# Mutating a minibinder against ribosomal silencing factor RsfS

The target is RsfS from *Pelosinus*: MSDTTKTLEEMIVAAAEDKKATDVVVLNVDGVSSVADFYVVCSAKSTIQVQAIADNIEDELKKQGIDLLHKEGHRQGRWILLDFGSGIAHIFVEEEREYYNLERLWGKARAMDSEEQLSENK

The starting minibinder is: METREELEERLRELYAILSRLNREYDEAEKRGDERRMIAIFMEGLYFTKRAKTAQDKIEEIEEQ

Here is the predicted structure of the unmutated complex.
């Protein structure tokens, strides 16, 4: 009765590791995120390797009948987003991954929020 | 092919989403709701990438 079939996130991780992805993290957000059930985040040293990782993930999941909904950033290869609906993969060049933290995610949003509050005039 | 105006509208919408997520993150942090904090951060990363892509396209148009 044991089931050796890999889950979707395990297939993504295996495909990424096959192309030597580093710092691979899986985040299960089922029930708390409206965007996805899980995220996989990983890194590589070069844009060519990032592209190779993304291509391998897409190819391996396609073999399992799982089609990509969205792919962004592949041309540049510094940060590629693969959206499979229930799961999202982020593949970063190491320097790009280090750049994005809470301060940088919210910085422009906080600036926009402040301008919006001022224009509302209470 | 999207126009610059369409991209700017999308960018404003994406930053509005990120602004809302930032507030939700702060509220989750006050409650100590770590799983919610992680989820909001990952949603933020997703929409930040979408915004970066839109911004890059606008810059490409301006260079032409």
């Amino acid at each position: 009765m044991s089931d050796t079939t890999k889950t979707l996130e395990e297939m993504i991780v295996a495909a990424a590791e096959d192309k030597k992805a580093t710092d691979v993290v899986v985040l299960n957000v089922d029930g708390v995120s409206s965007v996805a059930d899980f995220y996989v985040v990983c890194s590589a040293k070069s844009t060519i390797q990032v592209q190779a990782i993304a291509d391998n993930i897409e190819d391996e999941l396609k073999k399992q009948g799982i089609d990509l909904l969205h792919k962004e950033g592949h041309r540049q290869g510094r940060w590629i987003l693969l959206d499979f609906g229930s799961g999202i993969a982020h593949i970063f060049v190491e320097e790009e991954r280090e750049y994005y933290n809470l301060e940088r995610l919210w910085g422009k949003a906080r600036a926009m929020d402040s301008e919006e509050q001022l224009s509302e005039n209470k | 092919m999207e126009t610059r105006e369409e991209l700017e509208e999308r960018l404003r919408e994406l930053y509005a989403i990120l602004s809302r997520l930032n507030r939700e993150y702060d509220e989750a942090e006050k409650r100590g709701d770590e799983r919610r904090m992680i989820a909001i951060f990952m949603e933020g990363l997703y929409f930040t990438k979408r915004a970066k892509t839109a911004q890059d396209k606008i810059e490409e148009i301006e260079e032409q």

All structures and binding effects here are computed estimates that still need experimental confirmation.

## A39V, M42W, K49P

With A39V, M42W and K49P, predicted target engagement falls far below that of the starting design, our first incumbent. All three sit on binder helix 2. Originally, A39 nestles against target V29, V32 and S33, M42 rests on target L27 and Y39, and K49 lies along target E72, W79 and L81. The mutant cannot be placed reliably. A mid-helix proline is an obvious suspect, though the bulkier valine and tryptophan could also crowd the interface.

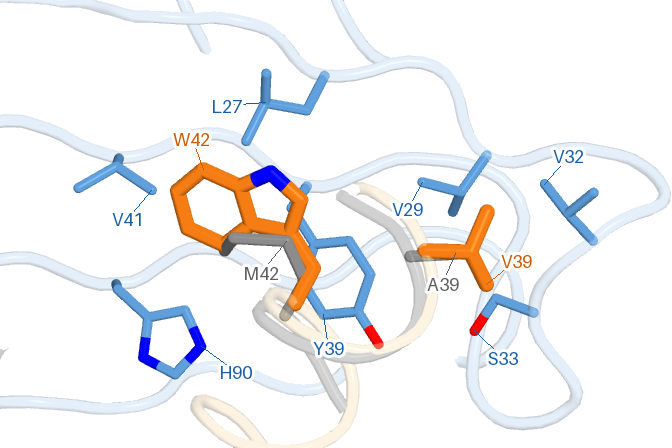
M42W and A39V laid onto the earlier pose near target L27, V29 and Y39, with old side chains gray, new ones orange and target residues blue. These views use one predicted model apiece and draw its polar contacts as dashes; the text counts only contacts that most of the models share.

## R23Y, L45F, R50N

Following R23Y, L45F and R50N, the binder is predicted to bind far more weakly. In the incumbent, R23 on helix 1 and R50 on helix 2 form salt bridges with target D113 and E72, respectively, while L45 sits among target W79, H90 and F92. No dependable pose emerges, so I can't separate the lost charges from the larger ring.

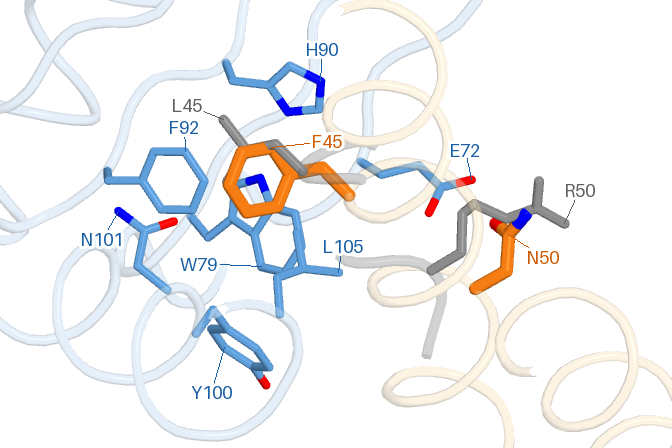
L45F and R50N with target E72, W79, H90 and F92.

## F41H, T48F, R50E

F41H, T48F and R50E give a much worse predicted binder. Binder F41 normally covers target L102 and L105, and T48 fits against target W79, Y100 and L105. The mutations make one hydrophobic contact more polar, enlarge a small side chain and reverse the charge facing target E72. Any of these might hurt, and the modelled complex is too uncertain to say which.

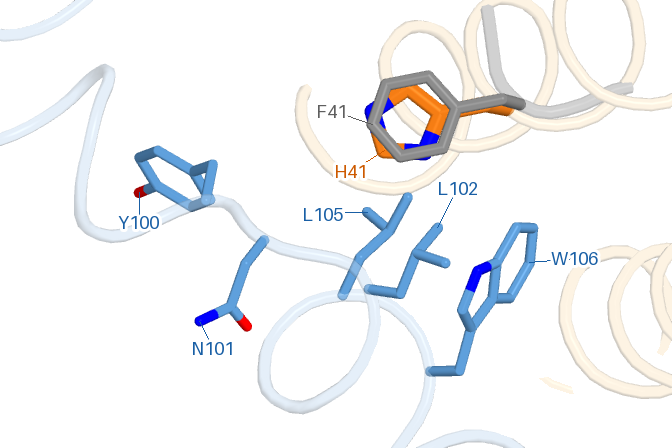
F41H beside target L102, L105 and W106.

## K49Q, R50T

The computed effect of K49Q and R50T is reduced engagement relative to the incumbent. Binder Q49 preserves the lysine's packing and its hydrogen bond to the target W79 backbone. T50, however, has no lasting contact, and binder L45 slips off target H90. Losing the salt bridge to target E72 with nothing in exchange seems the likeliest cost.

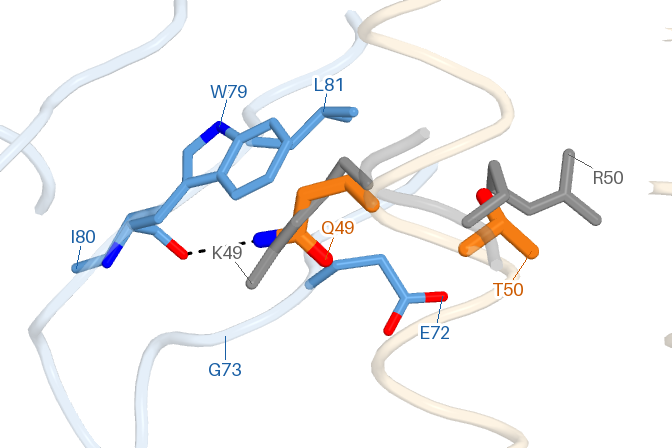
K49Q and R50T near target E72, W79 and L81.

## R23Y, Y25K, K49I

After R23Y, Y25K and K49I, the binder is expected to bind about as strongly as before, so the incumbent stays. On helix 1, position 23 loses its salt bridge to target D113, and position 25 leaves target L102 and W106. Binder I49 cannot hydrogen bond to the target W79 backbone, but retains the lysine's packing and adds target I80. Either those helix 1 contacts matter little or the new packing offsets them.

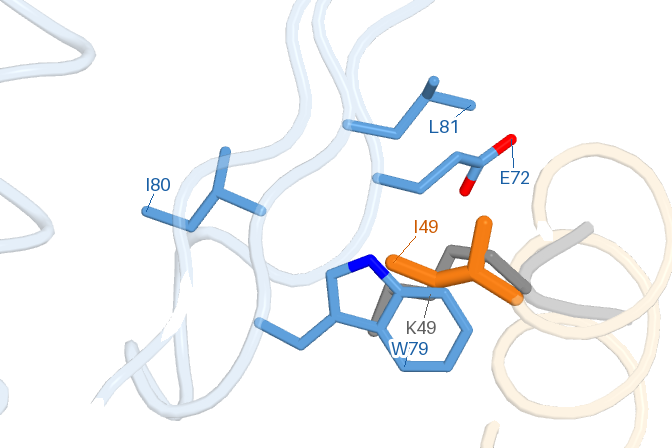
K49I with target E72, W79, I80 and L81, the old binder laid onto the new pose.

## L21I, L45I, F47Q

L21I, L45I and F47Q make a worse binder in the prediction. Binder position 21 lets go of target W106, and position 47 of target V35. I45 keeps target W79 but trades H90 and F92 for L102. The binder also loses E43's hydrogen bond to target S33 and R50's salt bridge, which suggests that poorer hydrophobic packing loosens the polar contacts nearby.

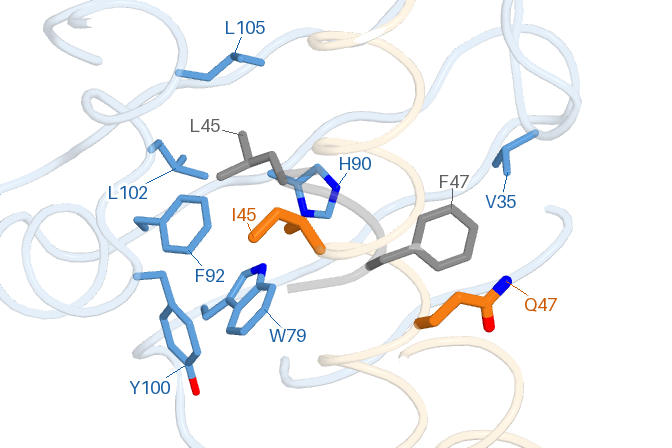
L45I and F47Q with target V35, W79, H90 and L102.

## E43Q, F47W, D56Q

With E43Q, F47W and D56Q, modelled engagement is comparable to the incumbent's, and none is kept. Binder E43 hydrogen bonds to target S33 and the S34 backbone, whereas Q43 bonds to the S33 backbone. W47 covers target V35 as phenylalanine does, and Q56 only grazes target Q76. The target loop apparently accepts this alternative pairing of a polar group and an aromatic ring.

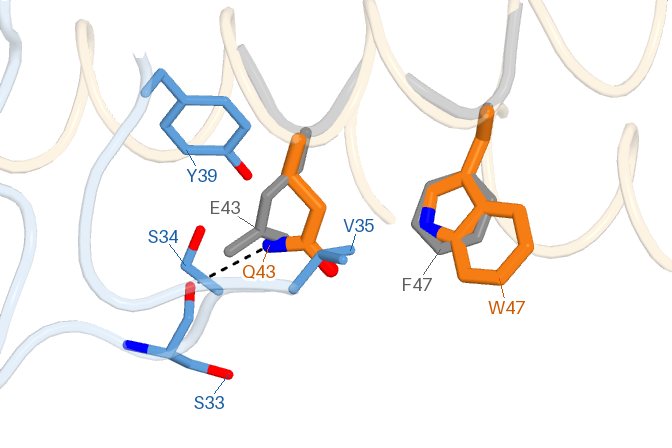
E43Q and F47W by target S33, S34 and V35, the old binder laid onto the new pose.

## E43D, K49Q

Following E43D and K49Q, the binder is predicted to bind more strongly, and this mutant becomes the incumbent. Binder D43 keeps the glutamate's contacts with target S33, S34 and V35 and adds a hydrogen bond to target Y39. Q49 again reproduces the lysine's contacts, while binder L45 loses target H90.

Aspartate is one methylene shorter, which plausibly seats its carboxylate better between the loop and the tyrosine. Neither mutation is tested alone, though, so the gain belongs to the pair.

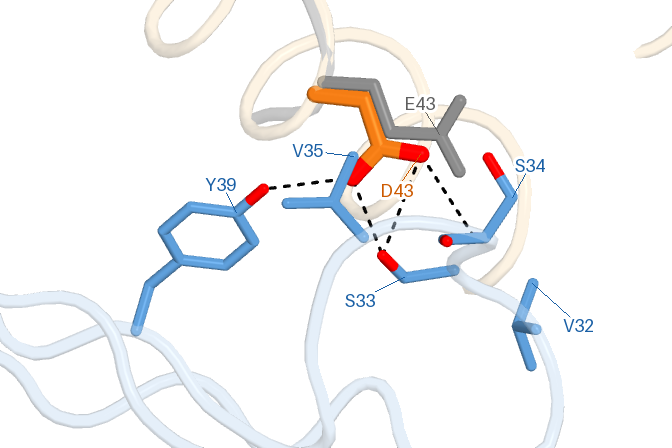
E43D with target S33, S34, V35 and Y39.

## D43E, Y46E

D43E and Y46E yield a far worse predicted binder, with no trustworthy pose. In the incumbent, Y46 lies against target V35, L81 and I88 and hydrogen bonds to target D83. Glutamate would bring a negative charge into that greasy patch, right beside an acid. Since the starting design accommodates E43, I suspect the tyrosine replacement more than the reversion.

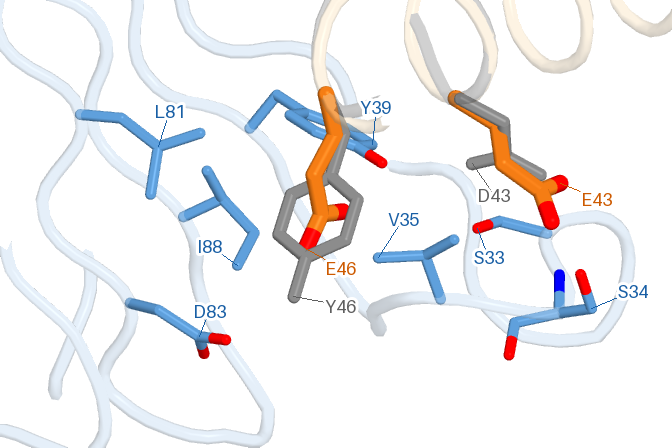
Y46E and D43E laid onto the earlier pose near target S33, V35, L81, D83 and I88.

## Y25F, T53G, K57A

Y25F, T53G and K57A improve predicted engagement, and all three join the incumbent. Binder F25 lacks the tyrosine's contacts with target L102 and W106, G53 only brushes target E72 where threonine packed, and position 57 has no stable contact either way.

Elsewhere, helix 1 gives up contacts with target W106, K108 and D113, while binder L45, Y46 and K52 gain packing on target Y100, D83 and W79, respectively. Helix 2 may be settling in better, but the mutated residues' own contacts don't explain the gain.

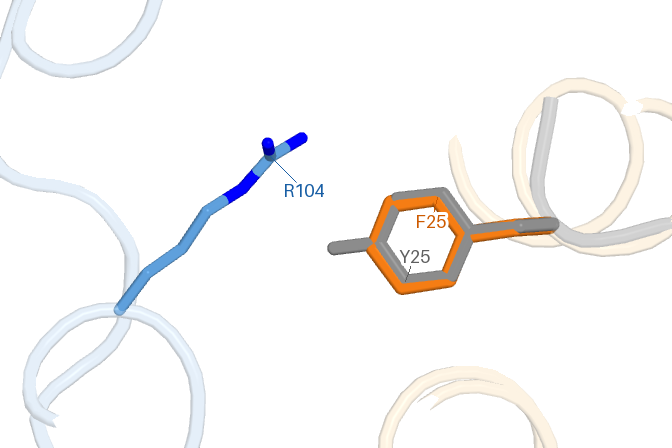
Y25F near target R104, the old binder laid onto the new pose.

## D56E, E60D

After D56E and E60D, computed binding is about as strong as before, and the incumbent stands. Binder E60 forms a salt bridge with target R75, which D60 preserves. Position 56 goes from skimming target Q76 to skimming both R75 and Q76. Side-chain length seems unimportant here, perhaps because the arginine can adjust.

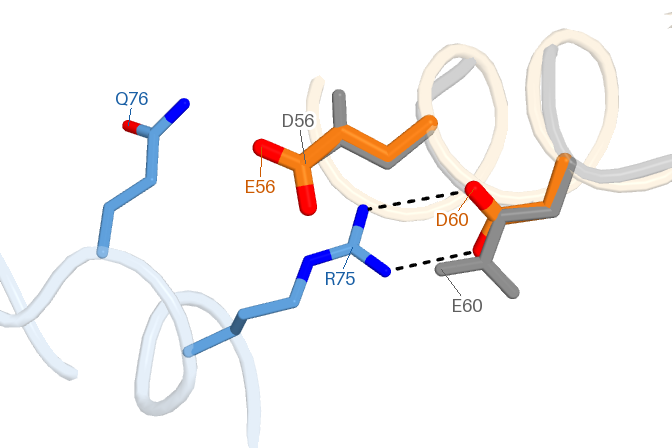
D56E and E60D beside target R75 and Q76.

## M42E, L45M, Y46K

M42E, L45M and Y46K produce a much worse binder by prediction. The incumbent's M42 lies on target L27 and Y39, its L45 on target W79, Y100 and L102, and its Y46 on the patch around target L81. The mutant has no convincing placement. Putting charges on this largely nonpolar face probably carries a steep desolvation cost, and the milder L45M can't be judged separately.

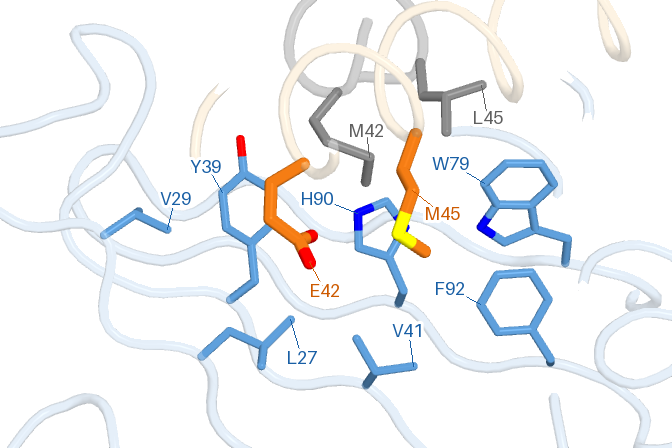
M42E and L45M with target L27, Y39, W79 and H90.

## R50Y, E60Y

With R50Y and E60Y, expected engagement is comparable to the incumbent's, so neither is adopted. Binder R50 pairs with target E72 and hydrogen bonds to target H70. Y50 instead leans on target H70 and L81 and hydrogen bonds to D83, while Y60 gives up the salt bridge and hardly reaches target R75. A positive charge at 50 thus looks replaceable when other contacts compensate.

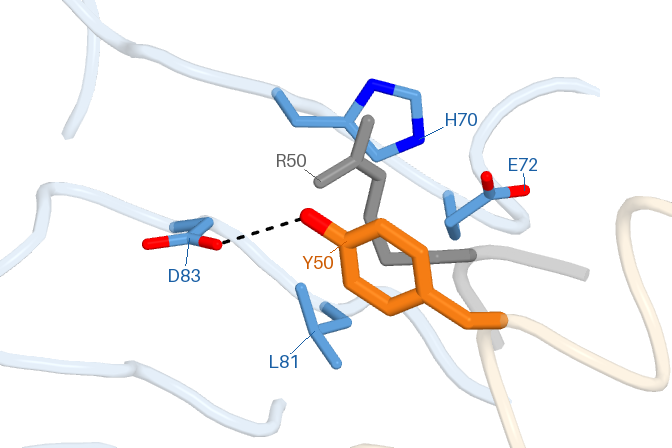
R50Y among target H70, E72, L81 and D83.

## F47Y, Q55A, E60D

Following F47Y, Q55A and E60D, the binder is predicted to hold on about as well as before, leaving the incumbent in place. Binder Y47 still covers target V35, D60 still pairs with target R75, and position 55 stays out of steady contact. Binder K52 loses target W79 without an evident net cost. As with tryptophan, another aromatic ring seems to serve at 47.

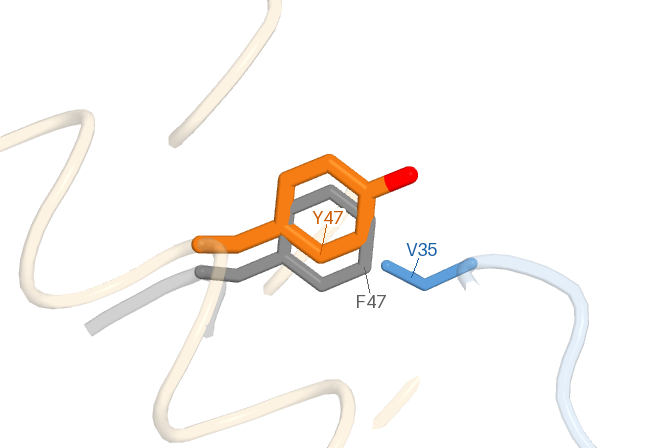
F47Y next to target V35.

## E34H, I38A, Q49L

E34H, I38A and Q49L make a far worse modelled binder. Binder H34 loses a faint contact with target K108, and A38 no longer reaches target L27. L49 adds packing on target I80 but drops the hydrogen bond to the W79 backbone. The whole binder shifts, pulling its L45 off target Y100 and its K52 off target W79. The earlier I49 mutant lacks the same hydrogen bond at no net cost, so truncating I38 may matter more.

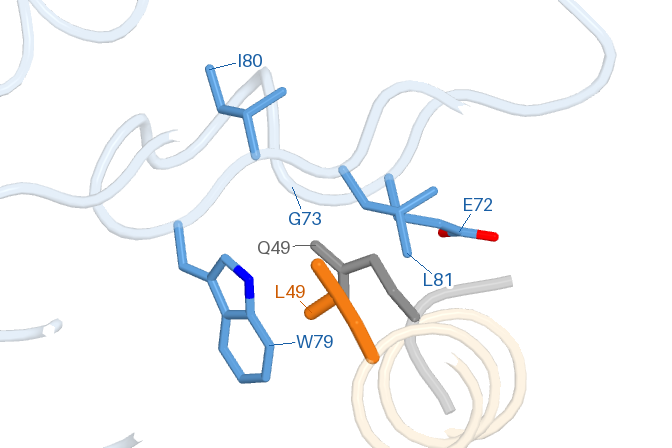
Q49L with target E72, W79, I80 and L81.

## R50E, A54T

R50E and A54T reduce predicted engagement relative to the incumbent. Binder E50 still touches and hydrogen bonds to target H70, but now places a negative charge near target E72, and the pose moves. Position 54 makes no persistent contact before or after, so repulsion in place of a salt bridge is the natural reading.

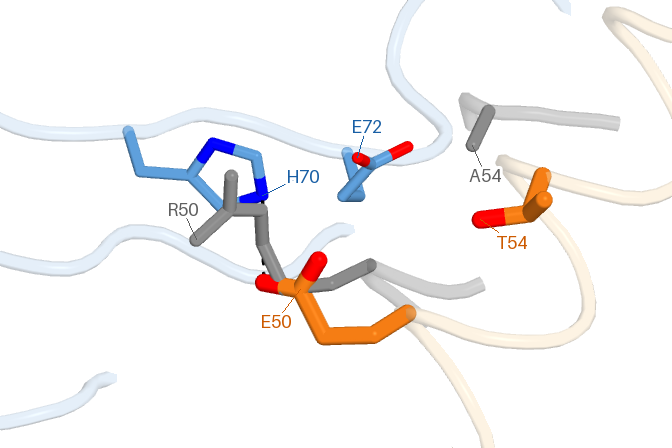
R50E and A54T with target H70 and E72.

## A39E, D43S, E60I

After A39E, D43S and E60I, the binder is expected to bind much more weakly. Binder E39 retains target V29 but loses V32 and S33. S43 makes none of the aspartate's hydrogen bonds, and I60 cannot form a salt bridge with target R75. The binder is displaced as well. Because the Y60 mutant gets by without that salt bridge, I'd look first to the disrupted fit against the loop around target S33.

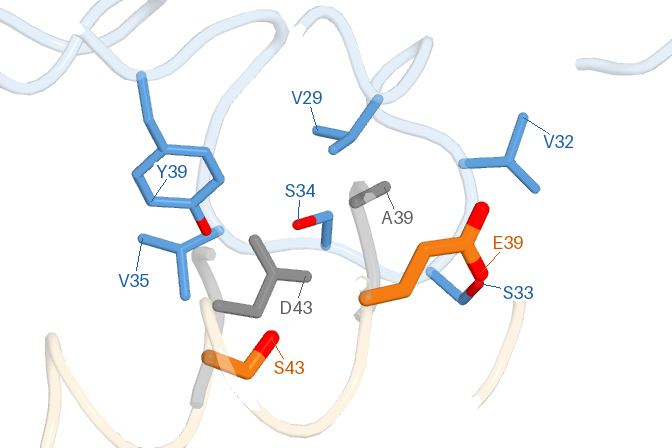
D43S and A39E by target V29, V32, S33, S34 and Y39.

## I38P, Q49Y

I38P and Q49Y give a far worse computed binder. Binder Y49 keeps the glutamine's contacts and adds target G73, but P38 loses target L27. In the altered pose, binder A39, L45 and T48 leave target S33, Y100 and W79, respectively. Proline may distort the helix besides removing a hydrophobic contact, although the tyrosine's bulk could contribute.

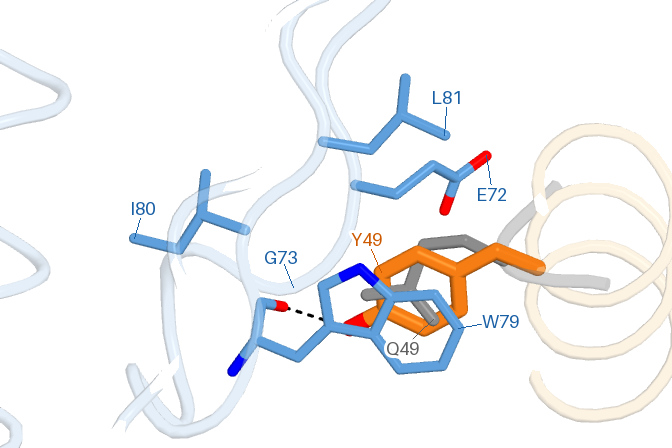
Q49Y with target E72, G73, W79 and L81.

## What this target wants from a binder

The best design carries Y25F, E43D, K49Q, T53G and K57A. It is predicted to bind far better than the start, with a confidently modelled interface.

Its sequence is: METREELEERLRELYAILSRLNREFDEAEKRGDERRMIAIFMDGLYFTQRAKGAQDAIEEIEEQ

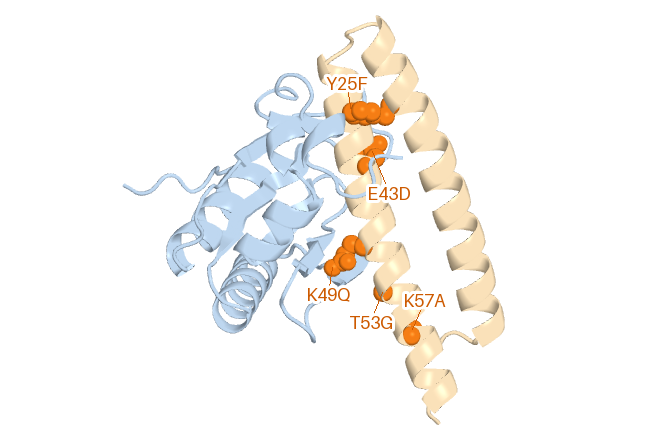
The final complex, with the target pale blue, the binder pale orange and side chains that differ from the start as orange spheres.

The predictions favor an interface carried by binder helix 2, with a hydrophobic face at its center. I38 and M42 cover target L27, a small A39 fits against target V29 and V32, F41 meets target L102 and L105, and L45 and T48 rest on target W79. Binder Y46 combines nonpolar packing with a hydrogen bond to target D83, and position 47 accepts different aromatic rings over target V35.

Around that face, they favor aspartate at binder 43, bonding to target S33, S34 and Y39, together with glutamine at 49, bonding to the target W79 backbone. Binder 50 suits an arginine facing target E72, or a tyrosine that finds other partners. Helix 1 contacts and the salt bridge from binder 60 look dispensable.

Although the evidence comes from combined mutations, the predictions argue against prolines in helix 2, charges at binder 39, 42 or 46, cutting back I38 or D43, and an acid at 50 facing target E72.